# Recognizing a mixed surface on a Stygiolobus RNA methyltransferase

On this RNA methyltransferase from Stygiolobus, nonpolar side chains lie close beside acidic and basic ones. A binder has to cover the first kind without stranding the charges of the second. The candidate here is a 66-residue minibinder that presents two helices to the site.

Target sequence: MVNPVLLVTARKNKENKCIIEIMNRILIRDINVKIEEVVKNVFLVYSSLSPMKAYGLLFSARPSCIAKVYPIHFMIPSTQEEEIIRKTIENAKKIVKTSFYVDCHKRGIEVNCRQIEIGIGLGLKGYAKVNFKKPDFVVVINVIPNIATVSYVKNTFG

Starting binder sequence: GLSEDLLSILSFLREYARENPGMSKEEKEEAMEYTRYYIEFKAGRDISPEELEEFYRNLYEIFMGN

The two are predicted to dock like this:
């Protein structure tokens, strides 16, 4: 079974071109790559590669169609704010030990991102310190239909 | 009055406080401080001084109980 390793957003009106270009980049290392458009301009990439290896392939020769690329370090099979908050806290305690802030994006679905951002920040109190200016990590939440993805971005350009 | 966004945040914080009744005074103060920091940084510059004052008054009531 192959898990999604990247969430990718396409630039306006570039959806079909983006699927082909992402495929071609990942095929260099994984001939079994699969891409699913989950909402308009938002793709999940399924691969046996680790999230960071797949991310590196796209980042190093970034297709012009791509707006954003997020490595998926953790996936939550729910769009309920309480579940996203709870499961992200449990996973993030293993990763984020220094400074962070949370950045939530809703993609083709209604969800209360402010509650998610506040709830996760409150739940990591005592484990890590919130820093909006120079965090060691940004905890990025992308909420799409049926799932939420969690990405731990270690550098501002990472 | 408060925007729907700020009202939903207060509703969430009321539930948070209800679910964590054993917080020390210091823990309550830390939660309030984080919330103020979040609002000032992430909620942006579109919140009026009157809205902020009302939000902070409600925040204090939630955690300190007056």
């Amino acid at each position: 079974m192959v898990n999604p390793v990247l969430l990718v957003t396409a630039r306006k009106n570039k959806e079909n071109k983006c699927i082909i270009e992402i495929m071609n980049r990942i095929l260099i290392r994984d001939i079994n790559v699969k891409i699913e458009e989950v909402v308009k301009n938002v793709f999940l990439v399924y691969s046996s590669l680790s999230p960071m290896k797949a991310y590196g392939l796209l980042f190093s020769a970034r297709p012009s169609c791509i707006a954003k690329v997020y490595p998926i370090h953790f996936m939550i099979p729910s769009t309920q704010e309480e579940e996203i908050i709870r499961k992200t806290i449990e996973n993030a305690k293993k990763i984020v030990k220094t400074s962070f802030y949370v950045d939530c994006h809703k993609r083709g679905i209604e969800v209360n991102c402010r509650q998610i951002e506040i709830g996760i920040g409150l739940g990591l109190k005592g484990y890590a310190k919130v820093n909006f200016k120079k965090p060691d990590f940004v905890v990025v939440i992308n909420v799409i239909p049926n799932i939420a993805t969690v990405s731990y971005v270690k550098n501002t350009f990472g | 009055g408060l925007s729907e966004d700020l009202l939903s945040i207060l509703s969430f914080l009321r539930e948070y406080a209800r679910e964590n009744p054993g917080m020390s005074k210091e823990e309550k103060e830390e939660a309030m401080e984080y919330t103020r920091y979040y609002i000032e940084f992430k909620a942006g510059r579109d919140i009026s001084p009157e809205e902020l004052e009302e939000f902070y008054r409600n925040l204090y009531e939630i955690f300190m109980g007056n």

All structures and changes in binding described here are computed, and none is measured. Each design is built on, and compared with, the best so far, called the template. Mutations are always in the binder, and every residue numbered 82 or higher is the target's.

## Central and flanking contacts of the binder helices

The first design is L13F/Y34K. Binder Leu13 only grazes target Ile118 and Leu122, whereas Tyr34 lies against Ile118, Gly121, Leu122 and Val130 and hydrogen-bonds to the backbone of Glu117. Predicted engagement of the target wanes sharply. No reliable complex emerges. A lysine charge probably suits this nonpolar patch poorly, though the larger residue at 13 may contribute.

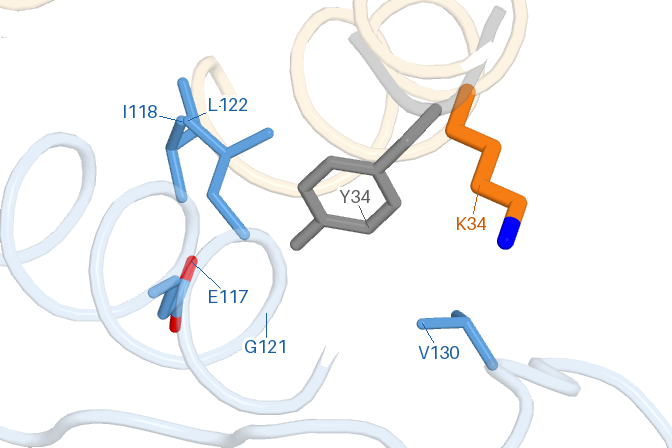
Y34K, laid onto the template's pose near target Glu117, Ile118, Leu122 and Val130, with the old side chain gray, the new one orange and target residues blue. Dashes in these pictures mark polar contacts in a single prediction; some don't hold up in repeat predictions, and the text doesn't count them.

In E27T/K42E, binder Glu27 starts with a glancing contact to target Lys125, while Lys42 forms salt bridges with Asp103 and Glu117 and rests on Phe132. Modelled binding is impaired. Thr27 makes no lasting contact. Glu42 keeps Phe132 and gains a backbone hydrogen bond with Arg114, but it puts negative charge beside Glu117, a likely cost.

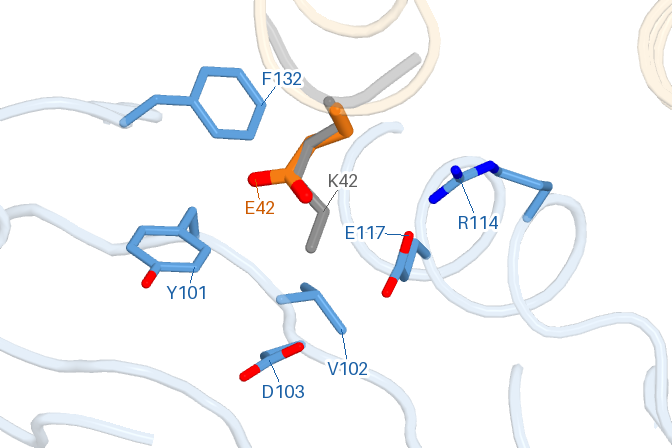
K42E near target Asp103, Arg114, Glu117 and Phe132.

L13Q/K42R changes the lightly engaged Leu13 and the salt-bridging Lys42. This mutant should bind far less avidly than the template. Although arginine retains the positive charge, the binder finds no dependable placement. Its bulkier tip may fit badly, or glutamine may disturb the binder's own packing.

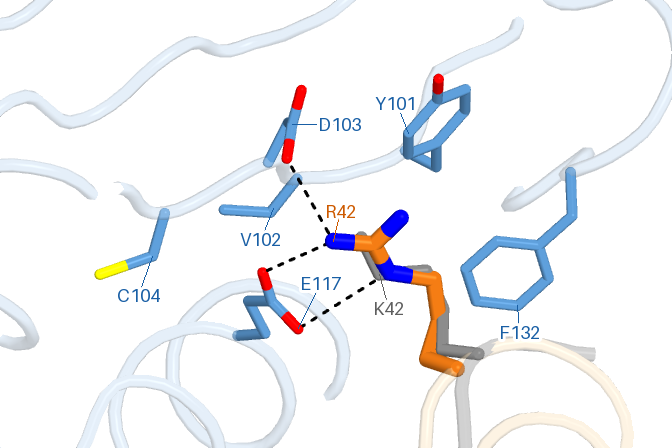
K42R near target Asp103, Glu117 and Phe132.

Y34F/A43Y removes the hydroxyl with which Tyr34 can bond to the Glu117 backbone and enlarges Ala43, which just reaches target Arg114. Computed engagement falls steeply. The model settles on no convincing complex, so either the lost hydroxyl or crowding at 43 could be responsible.

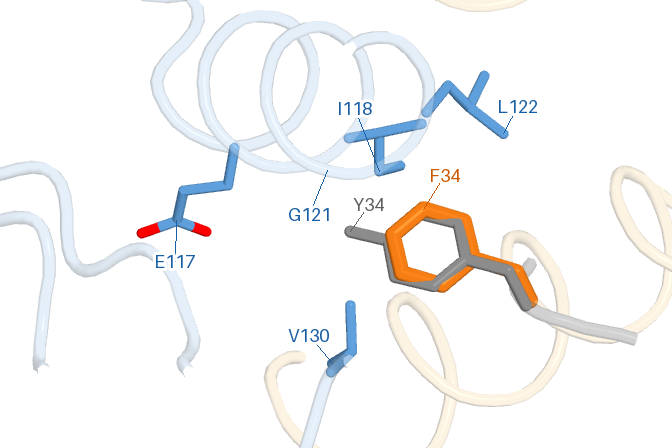
Y34F near target Glu117, Ile118, Leu122 and Val130.

S8V/K42E replaces Ser8, hydrogen-bonded to target Asn112, and Lys42, paired with Asp103 and Glu117. Binding is predicted to suffer. Val8 merely brushes Asn112 and Gln115, and binder Ile9 and Phe12 lose touch with Ile118. Glu42 finds a salt bridge with Arg114 but still sits near Glu117. Both designs containing it fare worse, which suggests that this acidic spot prefers lysine, although neither isolates the mutation.

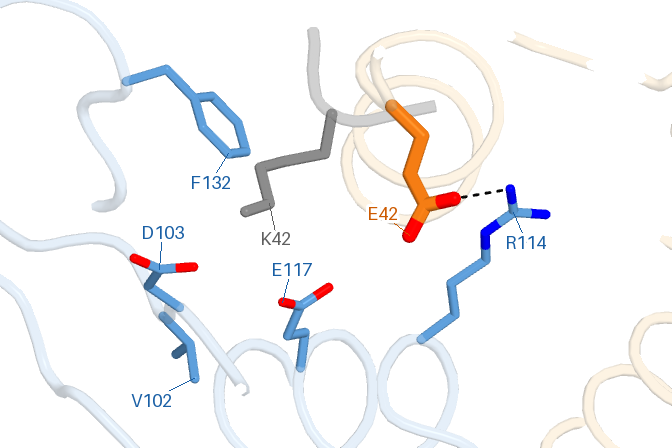
K42E, here from the S8V/K42E design, near target Asp103, Arg114, Glu117 and Phe132.

## The nonpolar patch around target Ile118

I9W enlarges an isoleucine that sits against target Arg114 and Ile118. The mutant should bind less avidly than the template. Trp9 reaches the same partners, but binder Tyr37 loses its hydrogen bond to the Phe132 backbone. The indole may nudge the binder out of register while adding no new partner.

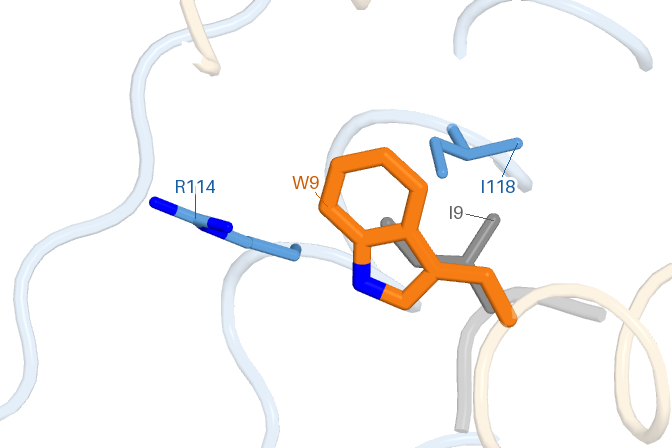
I9W beside target Arg114 and Ile118.

Y34W puts a larger ring where tyrosine covers Ile118, Gly121, Leu122 and Val130. Engagement is expected to drop drastically, and no trustworthy complex is obtained. Having no side chain, target Gly121 lets a ring approach the helix closely, but the space may be too small for an indole.

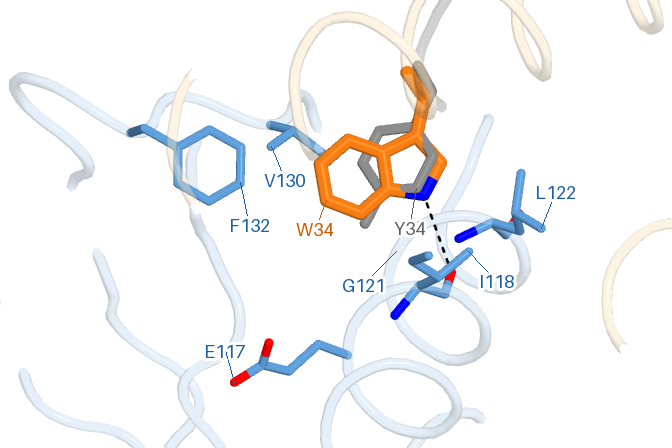
Y34W among target Ile118, Gly121, Leu122 and Val130.

Y34R replaces the same tyrosine, with its nonpolar contacts and its bond to Glu117, by a long, charged side chain. Predicted binding is severely impaired. Of those partners Arg34 keeps only Val130. The binder shifts, parting Ser8 from target Asn112 and Tyr37 from Val130. Like lysine, arginine is probably too polar and flexible to stand in for the ring.

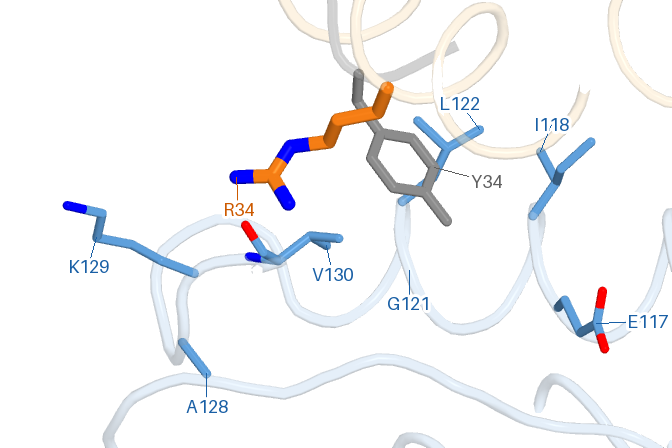
Y34R near target Glu117, Ile118, Leu122 and Val130.

## The loop around target Phe132

D5A/Y37D alters Asp5, salt-bridged to target Arg114, and Tyr37, which contacts Val130 and Phe132 and bonds to the latter's backbone. The mutant should bind about as well as the template, which is retained. Ala5 only skims Arg114, Asp37 keeps just the Phe132 contact, and binder Tyr34 now reaches Phe132 too. The lost interactions appear dispensable or compensated.

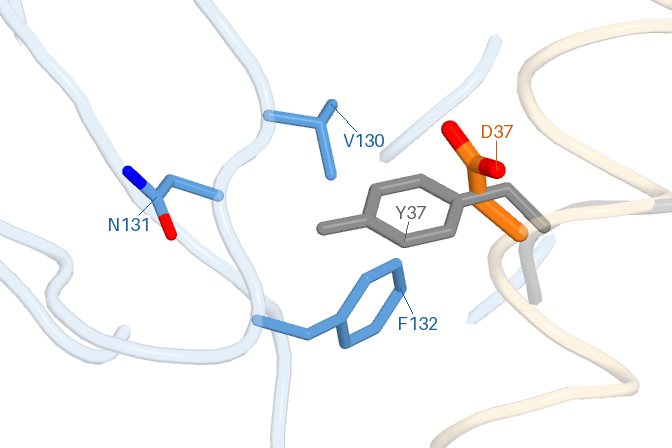
Y37D beside target Val130, Asn131 and Phe132.

Y37E/Y38E makes two neighbouring tyrosines acidic. Tyr37 lines target Val130 and Phe132, while Tyr38 touches Glu117, Ile118 and Phe132 and hydrogen-bonds to Glu117. Modelled engagement declines steeply, leaving no credible arrangement of the pair. Since the previous design tolerates an acid at 37, suspicion falls on Glu38, which would remove a ring and confront Glu117 with like charge.

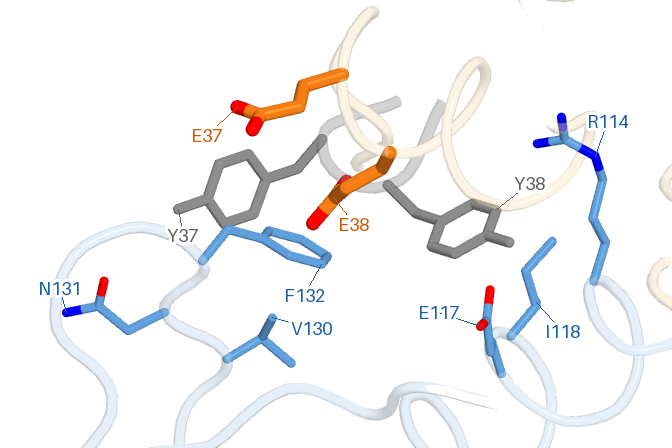
Y37E/Y38E, laid onto the template's pose near target Glu117, Ile118, Val130 and Phe132.

E19D/F41I shortens Glu19, which lies near the like-charged target Glu82, and replaces Phe41, which leans on Phe132 and Lys133. Computed binding is impaired. Asp19 withdraws from the target, and Ile41 retains only Phe132. The Phe12 contact with Ile118 and the Tyr37 hydrogen bond also disappear. Lost coverage of the loop plausibly outweighs any relief from repulsion.

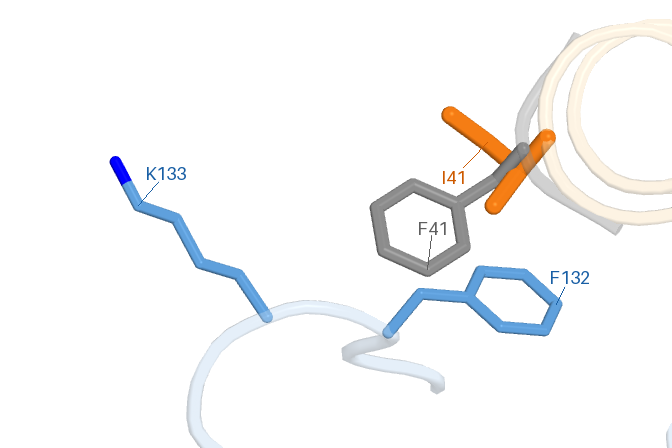
F41I beside target Phe132 and Lys133.

## The rim at target Arg114 and Gln115

E15R reverses the charge of a binder glutamate that has no persistent target contact. The mutant should bind more avidly than the template, and it becomes the new template. Arg15 makes only a light contact with Gln115, too little to explain the gain. A better electrostatic match to target Glu82, which already has binder Glu19 nearby, is one possibility.

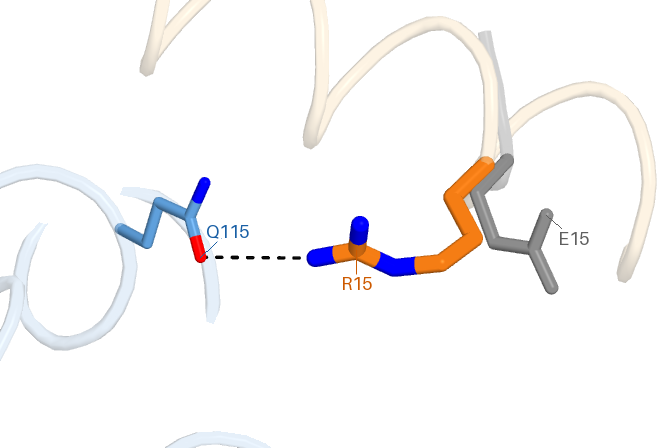
E15R near target Gln115.

A43S adds a hydroxyl to the alanine at the fringe of target Arg114. Predicted engagement wanes relative to the E15R template. Ser43 touches Arg114 just as lightly, so the contacts offer no explanation. Serine's lower helix propensity may matter.

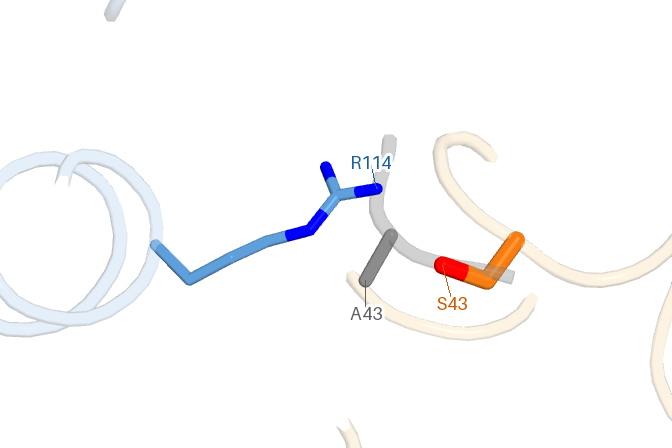
A43S near target Arg114.

F41L/A43F exchanges the ring against Phe132 and Lys133 for leucine and enlarges the alanine near Arg114. Binding is expected to weaken. Phe43 settles against Arg114 and Ser8 gains a hydrogen bond to Gln115, but Leu41 misses Lys133. Tyr37 loses Val130 and its hydrogen bond, and Lys42 loses Asp103. As with isoleucine, an aliphatic residue at 41 may cover the loop less well, though Phe43 could also displace the helix.

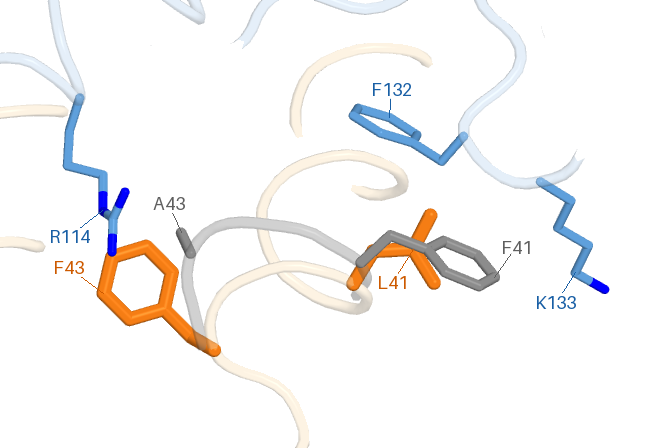
F41L/A43F near target Arg114, Phe132 and Lys133.

D5E/E33A lengthens the aspartate paired with target Arg114 and trims Glu33, which has no regular partner on the target. The mutant should bind less avidly than the template. Glu5 keeps the salt bridge and lies against Arg114, while Ala33 stays clear. A backbone hydrogen bond between binder Ser8 and Gln115, present in this template, is lost, but the cause of the decline is uncertain.

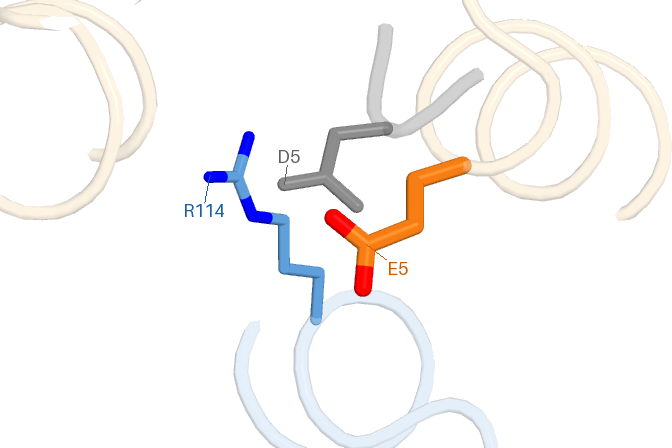
D5E beside target Arg114.

D5E/L7K combines the same change at the Arg114 salt bridge with a mutation of Leu7, which makes no sustained target contact. Computed engagement again wanes. Glu5 behaves as before, Lys7 finds no partner, and the Ser8 backbone bond is again absent. The shared D5E is suspect, perhaps because a longer side chain costs more to immobilize, but it is never tested alone.

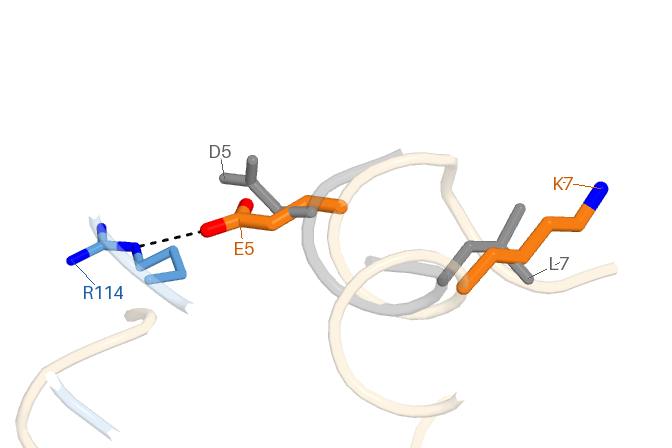
D5E/L7K, with target Arg114 drawn.

## Helix 2 against target Ile118

Y34F/T35V removes a hydroxyl from each of two binder residues. Tyr34 covers the nonpolar patch and bonds to the Glu117 backbone, and Thr35 contacts Ile118. Predicted binding is greatly improved, and this design becomes the template. Phe34 keeps Ile118, Gly121, Leu122 and Val130 without the hydrogen bond, while Val35 has no stable target contact. The Ser8 backbone bond is lost here too, so it is evidently not essential.

Burying fewer polar groups may lower the cost of shedding water, or valine may improve the binder's own packing; neither mutation can be credited separately. The result does suggest that Tyr43 is the main liability in Y34F/A43Y.

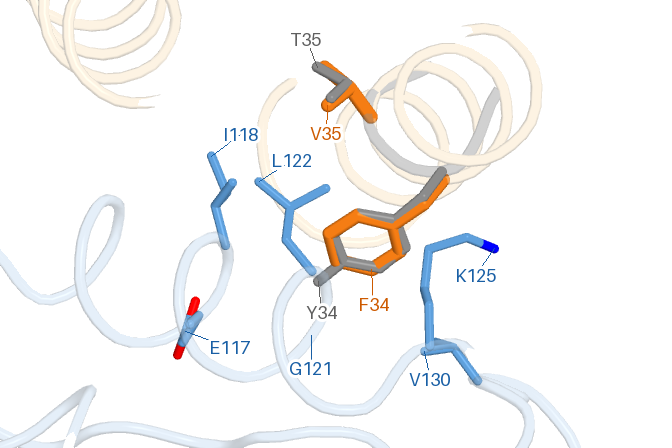
Y34F/T35V near target Glu117, Ile118, Gly121, Leu122 and Val130.

## What the site asks of a binder

The best design overall carries E15R/Y34F/T35V and is predicted to bind far better than the starting binder. In its confidently modelled interface, Arg15 forms a salt bridge with target Glu82, supporting the electrostatic reading of that mutation.

Final binder sequence: GLSEDLLSILSFLRRYARENPGMSKEEKEEAMEFVRYYIEFKAGRDISPEELEEFYRNLYEIFMGN

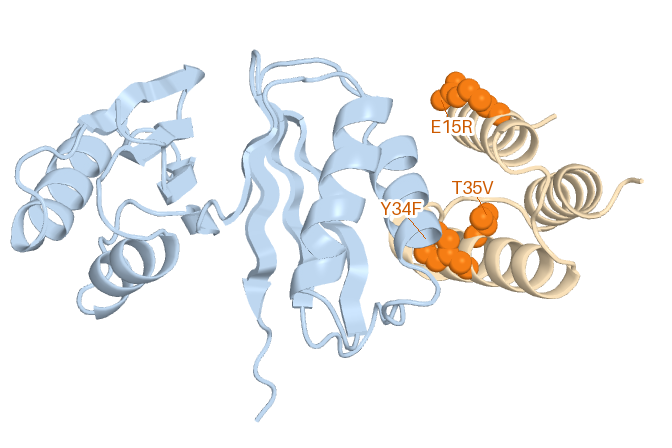
The final complex, with the target pale blue, the binder pale orange and the side chains that differ from the start as orange spheres.

The predictions favor a nonpolar centre built around target Ile118. Binder position 34 needs a six-membered ring, best as phenylalanine accompanied by Val35. Isoleucine is preferred to tryptophan at 9, and Phe12 and Tyr16, never varied, extend the cover to target Ile85 and Leu122. Tyr38 and Phe41 appear to hold the Phe132 loop, while position 37 seems more forgiving.

At the edges, the predictions favor Arg15 toward target Glu82, Lys42 toward Asp103 and Glu117, Ser8 toward Asn112, and alanine at 43. They weigh against charge or an indole at 34. Less certainly, because the mutations come in pairs, they also discourage acids facing Glu117, arginine at 42, aliphatic residues at 41, glutamate at 5 and replacement of Leu13.